Client: The surface my nanobody covers is a helical face of PTS lactose/cellobiose transporter subunit IIA, from Erysipelotrichaceae.

Target: MNKEECQLIACSVIANAGSAYDCFISAVKEADKGAFEAAENLMKNGDEYLLNAHRAQTDLLNAEMRGEEIPIGILMVHAQDHFMHAMTYKQSAADLIRLYKKMEGVKE

Starting nanobody: QVQLQESGGGLVQPGGSLRLSCAASGDIPSDLIVGWYRQSPGKQRELVATIASNGATYHVYSVKGRFTISRENAKNAWYLQMNSLKPEDTGVYYCHAVSLSQPGSWGQGTQVTVSS

Modelled complex:
């Protein structure tokens, strides 16, 4: 695997992580409005983006374990930071949505 | 193996717009990640924007807000909409596609020249 191929994969991780983060941000905004079904759907969409990012990382790991040389540069490190950021915010978004439900008196 | 053909380059004044197209043919994997690269005279080819197989996009900081990568699945085509063009955007623009099922592929390139 060459440098440009790894760049595209790293950028795919960044793109999917960014889209996941956008979904989680939007989910919180919908919950703030009381739109909890929309918020849940956005959380599910964000999870799908995270799954795609995780799959790309797993494929690279498996290729390295098979003995392929995977050129790792700063862009790949940056991609991991974006992925972990989106993963971490998912939990915060879920907690915020739960708080909005309690404030609206939605099921305990 | 996927084959890629770029089109849409040309000469444009600063502040102008162009839309580049990348058409795929041959054996087209469903997991393609597509990127636009550019090569300015005397420089190395550099990434500009990426679109993943599920449509998620990434743009480098120098073009963010001015360029937009997109795709049209029905036509097996990807696009780069370039707005607010600057002289430093001058170069040969290449479409690059990567999948886990085949070696990466490059188009032949299309020239973009931003000049008054």
């Amino acid at each position: 695997m060459n440098k440009e191929e790894c760049q595209l994969i790293a950028c795919s991780v960044i793109a999917n992580a960014g889209s996941a983060y956008d979904c989680f941000i939007s989910a919180v905004k919908e919950a703030d409005k009381g739109a909890f079904e929309a918020a849940e759907n956005l959380m599910k969409n964000g999870d799908e983006y995270l799954l795609n990012a995780h799959r790309a990382q797993t494929d690279l790991l498996n290729a390295e374990m098979r003995g392929e040389e995977i050129p790792i540069g700063i862009l790949m490190v940056h991609a991991q930071d974006h992925f972990m950021h989106a993963m971490t915010y998912k939990q915060s978004a879920a907690d915020l949505i739960r708080l909005y439900k309690k404030m609206e008196g939605v099921k305990e | 193996q996927v084959q890629l053909q770029e089109s849409g380059g040309g000469l444009v004044q600063p502040g102008g717009s162009l839309r580049l197209s990348c058409a795929a043919s041959g054996d087209i994997p469903s997991d393609l990640i597509v990127g636009w690269y550019r090569q300015s005279p005397g420089k190395q080819r550099e990434l500009v924007a990426t679109i993943a197989s599920n449509g998620a996009t990434y743009h480098v900081y120098s073009v963010k807000g001015r360029f937009t990568i997109s795709r049209e699945n029905a036509k097996n085509a990807w696009y780069l909409q370039m707005n607010s063009l600057k002289p430093e955007d001058t170069g040969v623009y290449y479409c690059h596609a990567v999948s886990l099922s085949q070696p990466g592929s490059w188009g032949q390139g299309t020239q973009v020249t931003v000049s008054s």

Consultant: All structures and outcomes here are model predictions, untested by experiment. Numbering is sequential along each chain, not an antibody scheme. Each round modifies the baseline, the best binder so far.

Client: Binder Y58, in CDR2, rests against target C11 and I14. Will Y58->R engage the target more strongly?

Consultant: No, far less strongly, by prediction. No reliable pose emerges; charged arginine probably suits this nonpolar patch poorly.

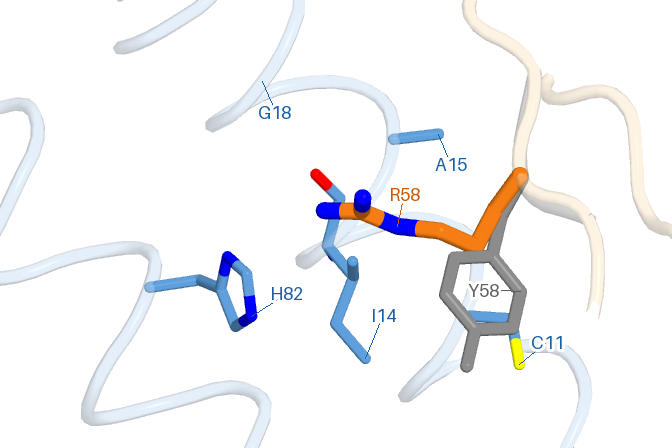
Y58->R overlaid on the baseline pose near target C11 and I14, with the old side chain gray, the new orange and target residues blue. These views use one predicted model apiece and draw its polar contacts as dashes; the text follows the consensus of the predictions, so the two can differ.

Client: In CDR1, G35 grazes target L8; in CDR3, G104's backbone hydrogen-bonds to target E5. Do G35->D and G104->N hurt or help?

Consultant: They hurt predicted binding badly, leaving no credible pose. Aspartate beside leucine may be costly, but either replacement could be responsible.

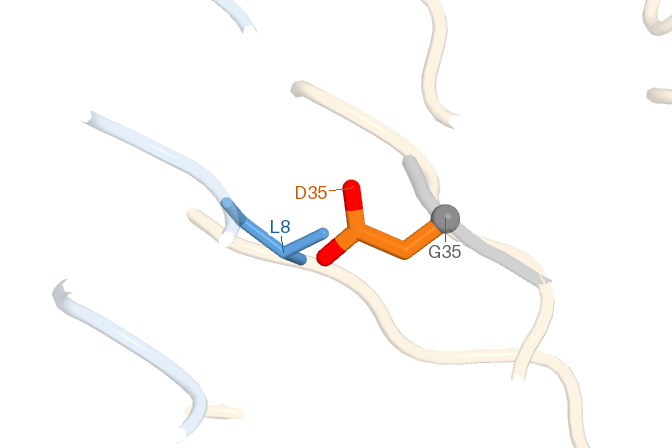
G35->D overlaid on the baseline pose beside target L8.

Client: CDR1's I33 contacts target L8, I9 and S12, and CDR2's A56 contacts target A15, N16 and Y49. Do I33->Y and A56->Y disrupt association?

Consultant: Yes, severely, in the model. The binder cannot be placed confidently, perhaps because one or both rings crowd the helix.

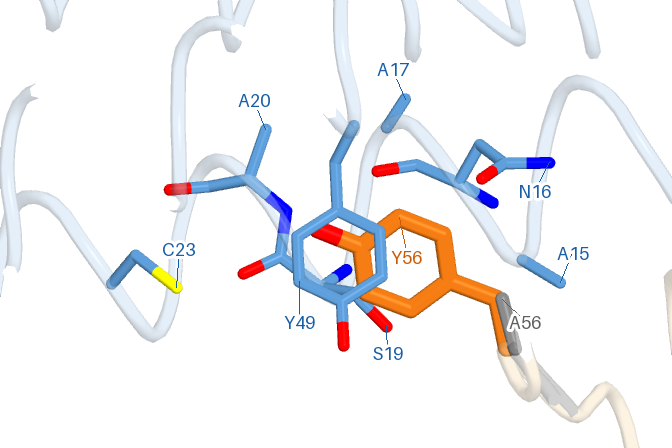
A56->Y overlaid on the baseline pose near target A15, N16 and Y49.

Client: What is the expected outcome of A56->G alone, at that same spot?

Consultant: Likely much impaired, with no dependable pose. Alanine's methyl may supply needed packing, and glycine may also loosen the loop.

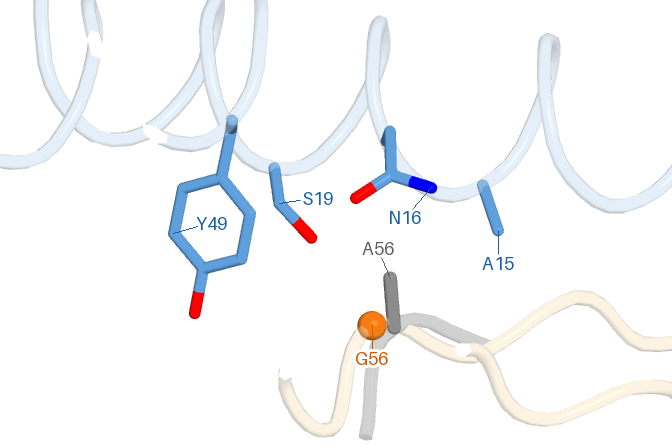
A56->G near target A15, N16 and Y49.

Client: In CDR3, V98 touches target E5, L8 and I9, and L100 touches target D59. Do V98->L and L100->K make a weaker binder?

Consultant: Stronger, in fact, as predicted, so both enter the baseline. K100 adds a salt bridge to D59, while L98 keeps E5 and I9 but loses L8. Binder H96 gains target E4, and binder L47 loses target C11. Charge pairing plausibly helps, though neither replacement is isolated.

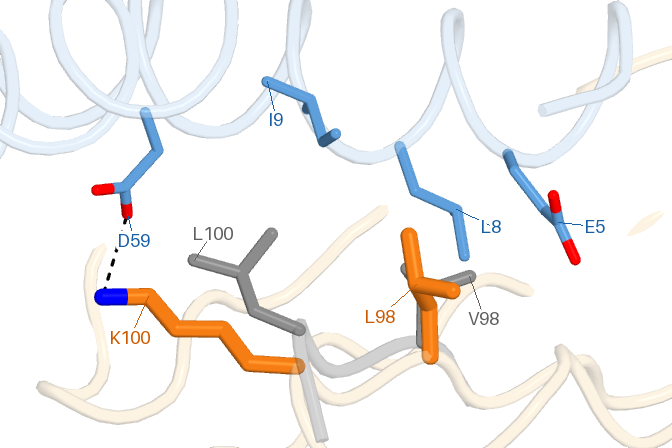
V98->L and L100->K with target E5, L8, I9 and D59.

Client: Should I expect G104->S, at the backbone bond to target E5, to leave binding intact or change it?

Consultant: Expect a change for the better, and S104 is carried forward. It both hydrogen-bonds to E5 and packs against it; a small hydroxyl probably suits that carboxylate. Binder R45 also gains a salt bridge to target E4, while binder H96 reaches E5 and L98 reaches target L8.

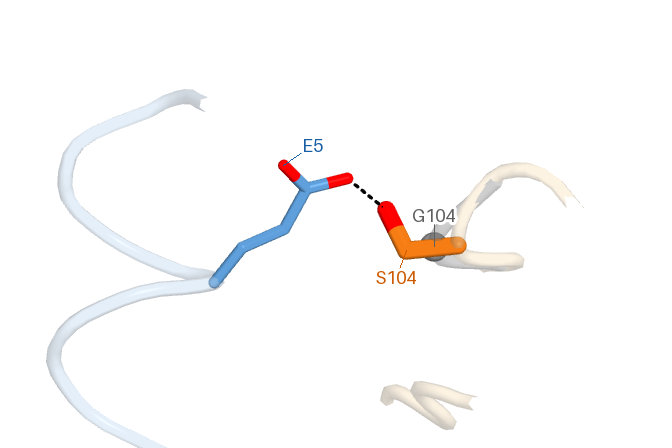
G104->S beside target E5.

Client: G35 skims target L8, and Y58 covers target C11 and I14. Will G35->F with Y58->G strengthen engagement?

Consultant: No, predicted engagement is far weaker, without a trustworthy pose. Crowding at 35 or losing the ring at 58 could explain it.

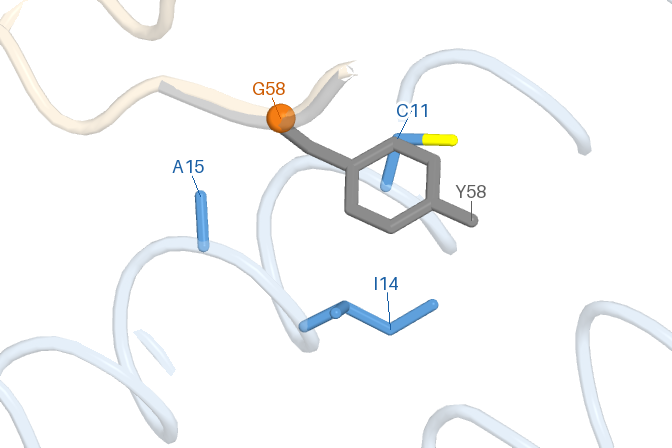
Y58->G overlaid on the baseline pose near target C11, I14 and A15.

Client: CDR3's H96 contacts target E4, E5 and L8, and S104 bonds to E5. Do H96->S and S104->P hurt or help?

Consultant: They hurt considerably, by prediction. S96 only brushes L8, P104 touches E5 without the hydrogen bond, and binder R45 loses its bridge to E4. The grip on both glutamates apparently loosens.

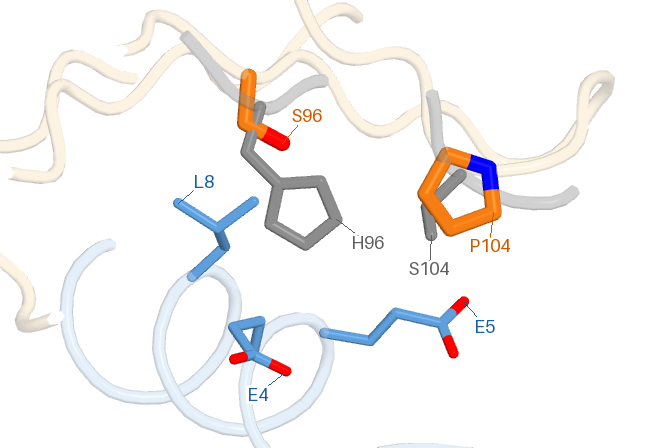
H96->S and S104->P with target E4, E5 and L8.

Client: Do G35->I, by target L8, and Y58->I, over target C11 and I14, disrupt association?

Consultant: Yes, modelled association suffers greatly, and no convincing pose remains. Isoleucine may be too bulky at 35, or a poor substitute for a flat ring at 58.

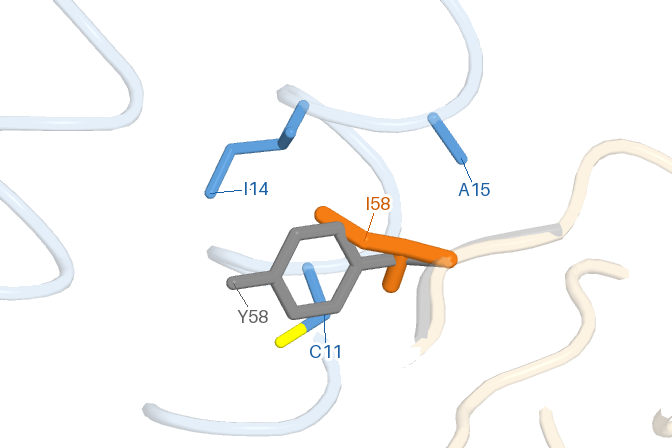
Y58->I overlaid on the baseline pose near target C11, I14 and A15.

Client: I33 lies against target L8, I9 and S12, and S104 against target E5. What is expected from I33->F with S104->F?

Consultant: Binding is likely far below the baseline's, with no reliable placement. Either ring might crowd the interface, and F104 lacks serine's hydroxyl.

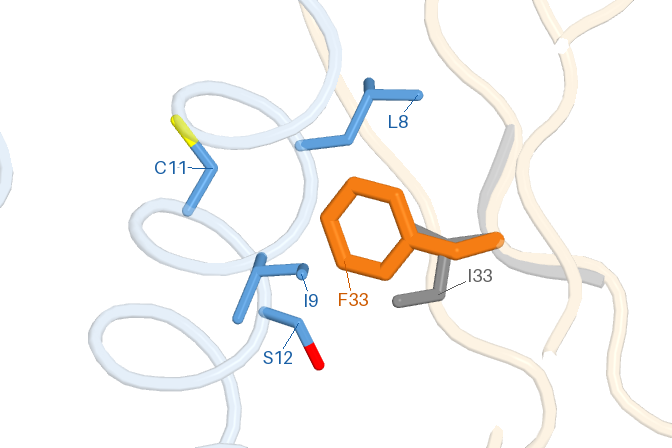
I33->F overlaid on the baseline pose near target L8, I9 and S12.

Client: I33 and G35 both border target L8. Would I33->T with G35->E make a weaker binder?

Consultant: Yes, a weaker one is predicted, in a different pose. T33 only skims target N16, Y49 and N52, while E35 hydrogen-bonds to N52. The more polar pair may fit poorly over leucine.

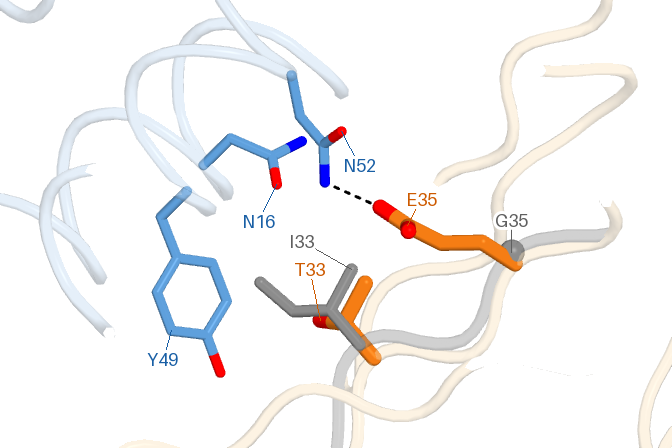
I33->T and G35->E near target N16, Y49 and N52, with the old binder overlaid on the new pose.

Client: A56 now sits against target A15 and N16. Does A56->M leave binding intact or change it?

Consultant: It changes predicted binding much for the worse, with no credible pose. Since glycine also fares badly, the space seems sized for a methyl.

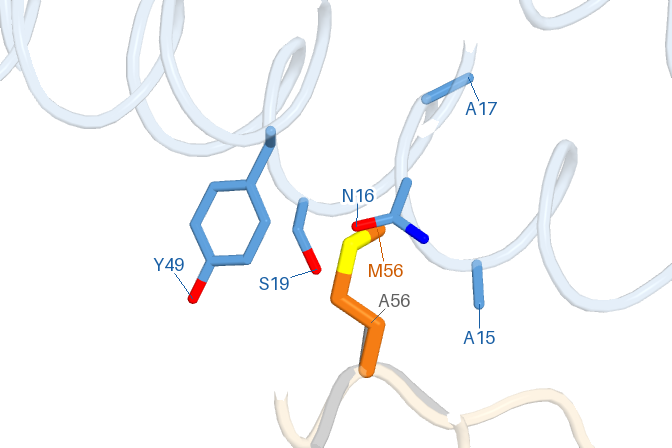
A56->M overlaid on the baseline pose near target A15, N16 and Y49.

Client: CDR1's V34 grazes target L8, and CDR2's T57 grazes target A15. Will V34->Y and T57->W engage more strongly?

Consultant: No, much less strongly in the model, which finds no dependable pose. Such marginal contacts do not explain the drop.

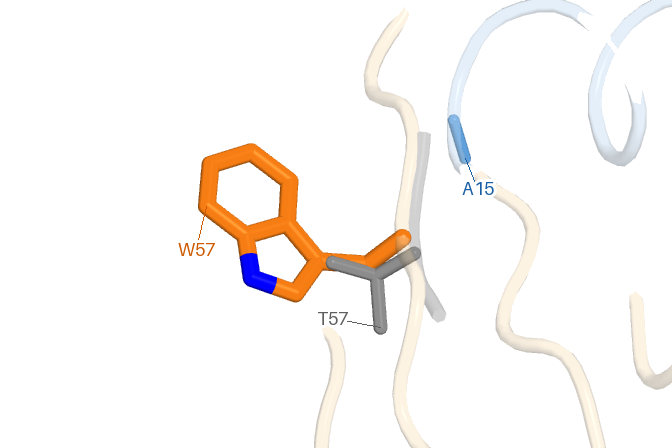
T57->W near target A15.

Client: H96 meets target E4, E5 and L8, and S104 bonds to E5. Do H96->Y and S104->R hurt or help?

Consultant: They hurt predicted binding greatly, leaving the pose uncertain. Arginine could in principle pair with glutamate, but these larger side chains may not fit.

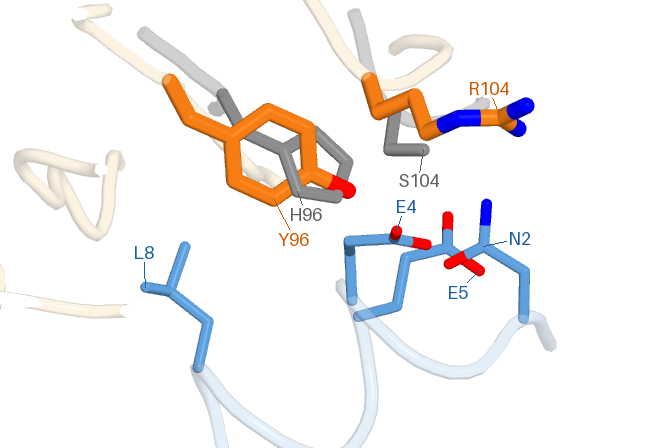
H96->Y and S104->R near target E4, E5 and L8.

Client: CDR2's N54 hydrogen-bonds to target N16, and Y58 covers target C11 and I14. Do N54->L and Y58->W disrupt association?

Consultant: No, association is predicted to improve, and both join the baseline. L54 trades that bond for packing on target E48, Y49 and N52, while W58 adds target A15. Binder S53 gains a hydrogen bond to N52, and binder L47 and T50 gain target L8 and S12, respectively. Binder I33 loses target I9, and binder Y37 loses L8 and its bond to target Q7. Broader nonpolar packing probably outweighs those losses, though credit cannot be divided.

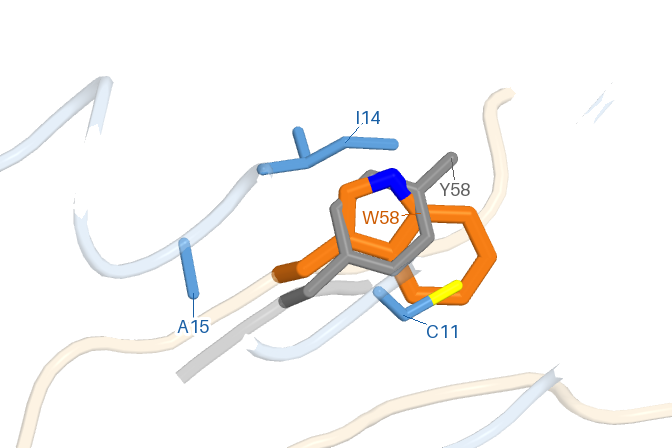
Y58->W with target C11, I14 and A15.

Client: G35 is near target L8, and L98 contacts target E5 and I9. What is the expected outcome of G35->R with L98->T?

Consultant: Likely heavily impaired, without a convincing pose. Arginine may bury a charge, or threonine may cover I9 poorly.

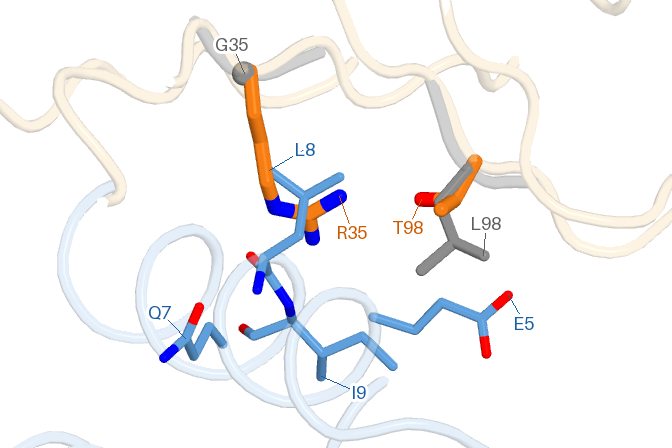
G35->R and L98->T overlaid on the baseline pose near target E5, L8 and I9.

Client: A56 contacts target A15, N16 and Y49. Does A56->R make a weaker binder?

Consultant: Yes, far weaker by prediction, with no trustworthy placement. Like methionine, arginine probably overfills the site.

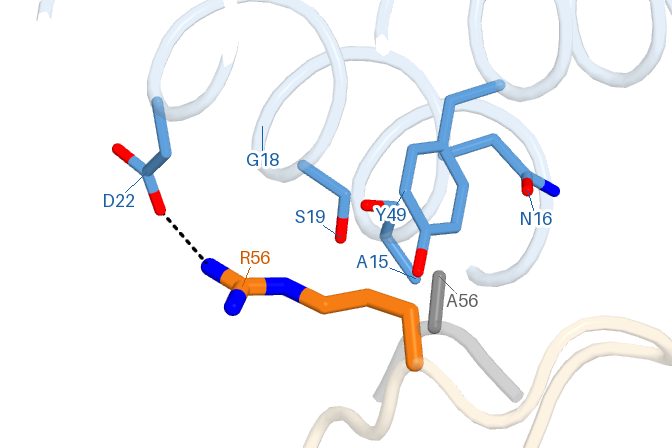
A56->R overlaid on the baseline pose near target A15, N16 and Y49.

Client: Should I expect G35->S, beside target L8, and L98->I, against target E5 and I9, to leave binding intact?

Consultant: Expect a large change for the worse, with no reliable pose. Position 35 may lack room even for serine, or isoleucine's branching may fit badly; the contacts cannot settle which.

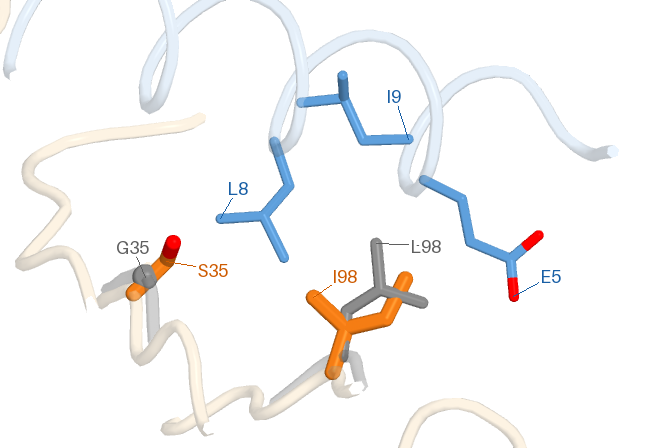
G35->S and L98->I overlaid on the baseline pose near target E5, L8 and I9.

Client: Which design comes out best overall?

Consultant: The one carrying N54->L, Y58->W, V98->L, L100->K and G104->S. It has a confidently modelled interface and is predicted to bind far better than the starting nanobody.

Final nanobody: QVQLQESGGGLVQPGGSLRLSCAASGDIPSDLIVGWYRQSPGKQRELVATIASLGATWHVYSVKGRFTISRENAKNAWYLQMNSLKPEDTGVYYCHALSKSQPSSWGQGTQVTVSS

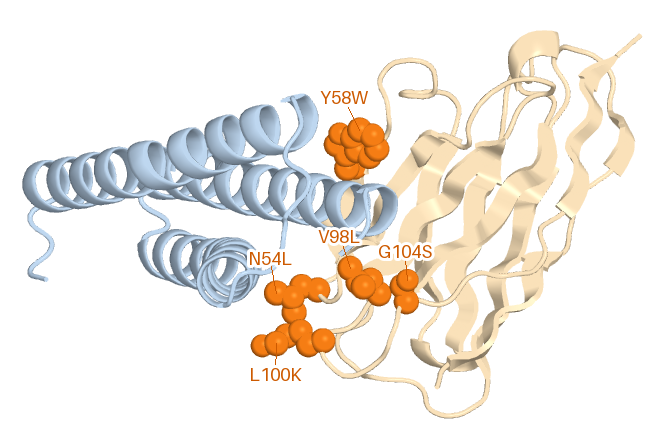
The final complex, with the target pale blue, the binder pale orange and the replaced side chains as orange spheres.

Client: What does this target want from a binder?

Consultant: The predictions favor nonpolar cover along its helix: binder I33, L47, T50 and L98 around target L8, I9, C11 and S12, and a broad aromatic at binder 58 over target C11, I14 and A15. Binder 56 needs alanine's small size, while leucine at 54 fits beside target Y49, with binder S53 bonding to target N52.

For the acidic residues, they favor polar or positive partners: binder R45 and H96 at target E4, small S104 at target E5, and K100 at target D59. Framework Y37 and W106 also hold E4.

They disfavor arginine at binder 58, and either shrinking or enlarging 56. Keeping G35 and avoiding rings at 33 also look prudent, although those positions only ever change alongside another replacement.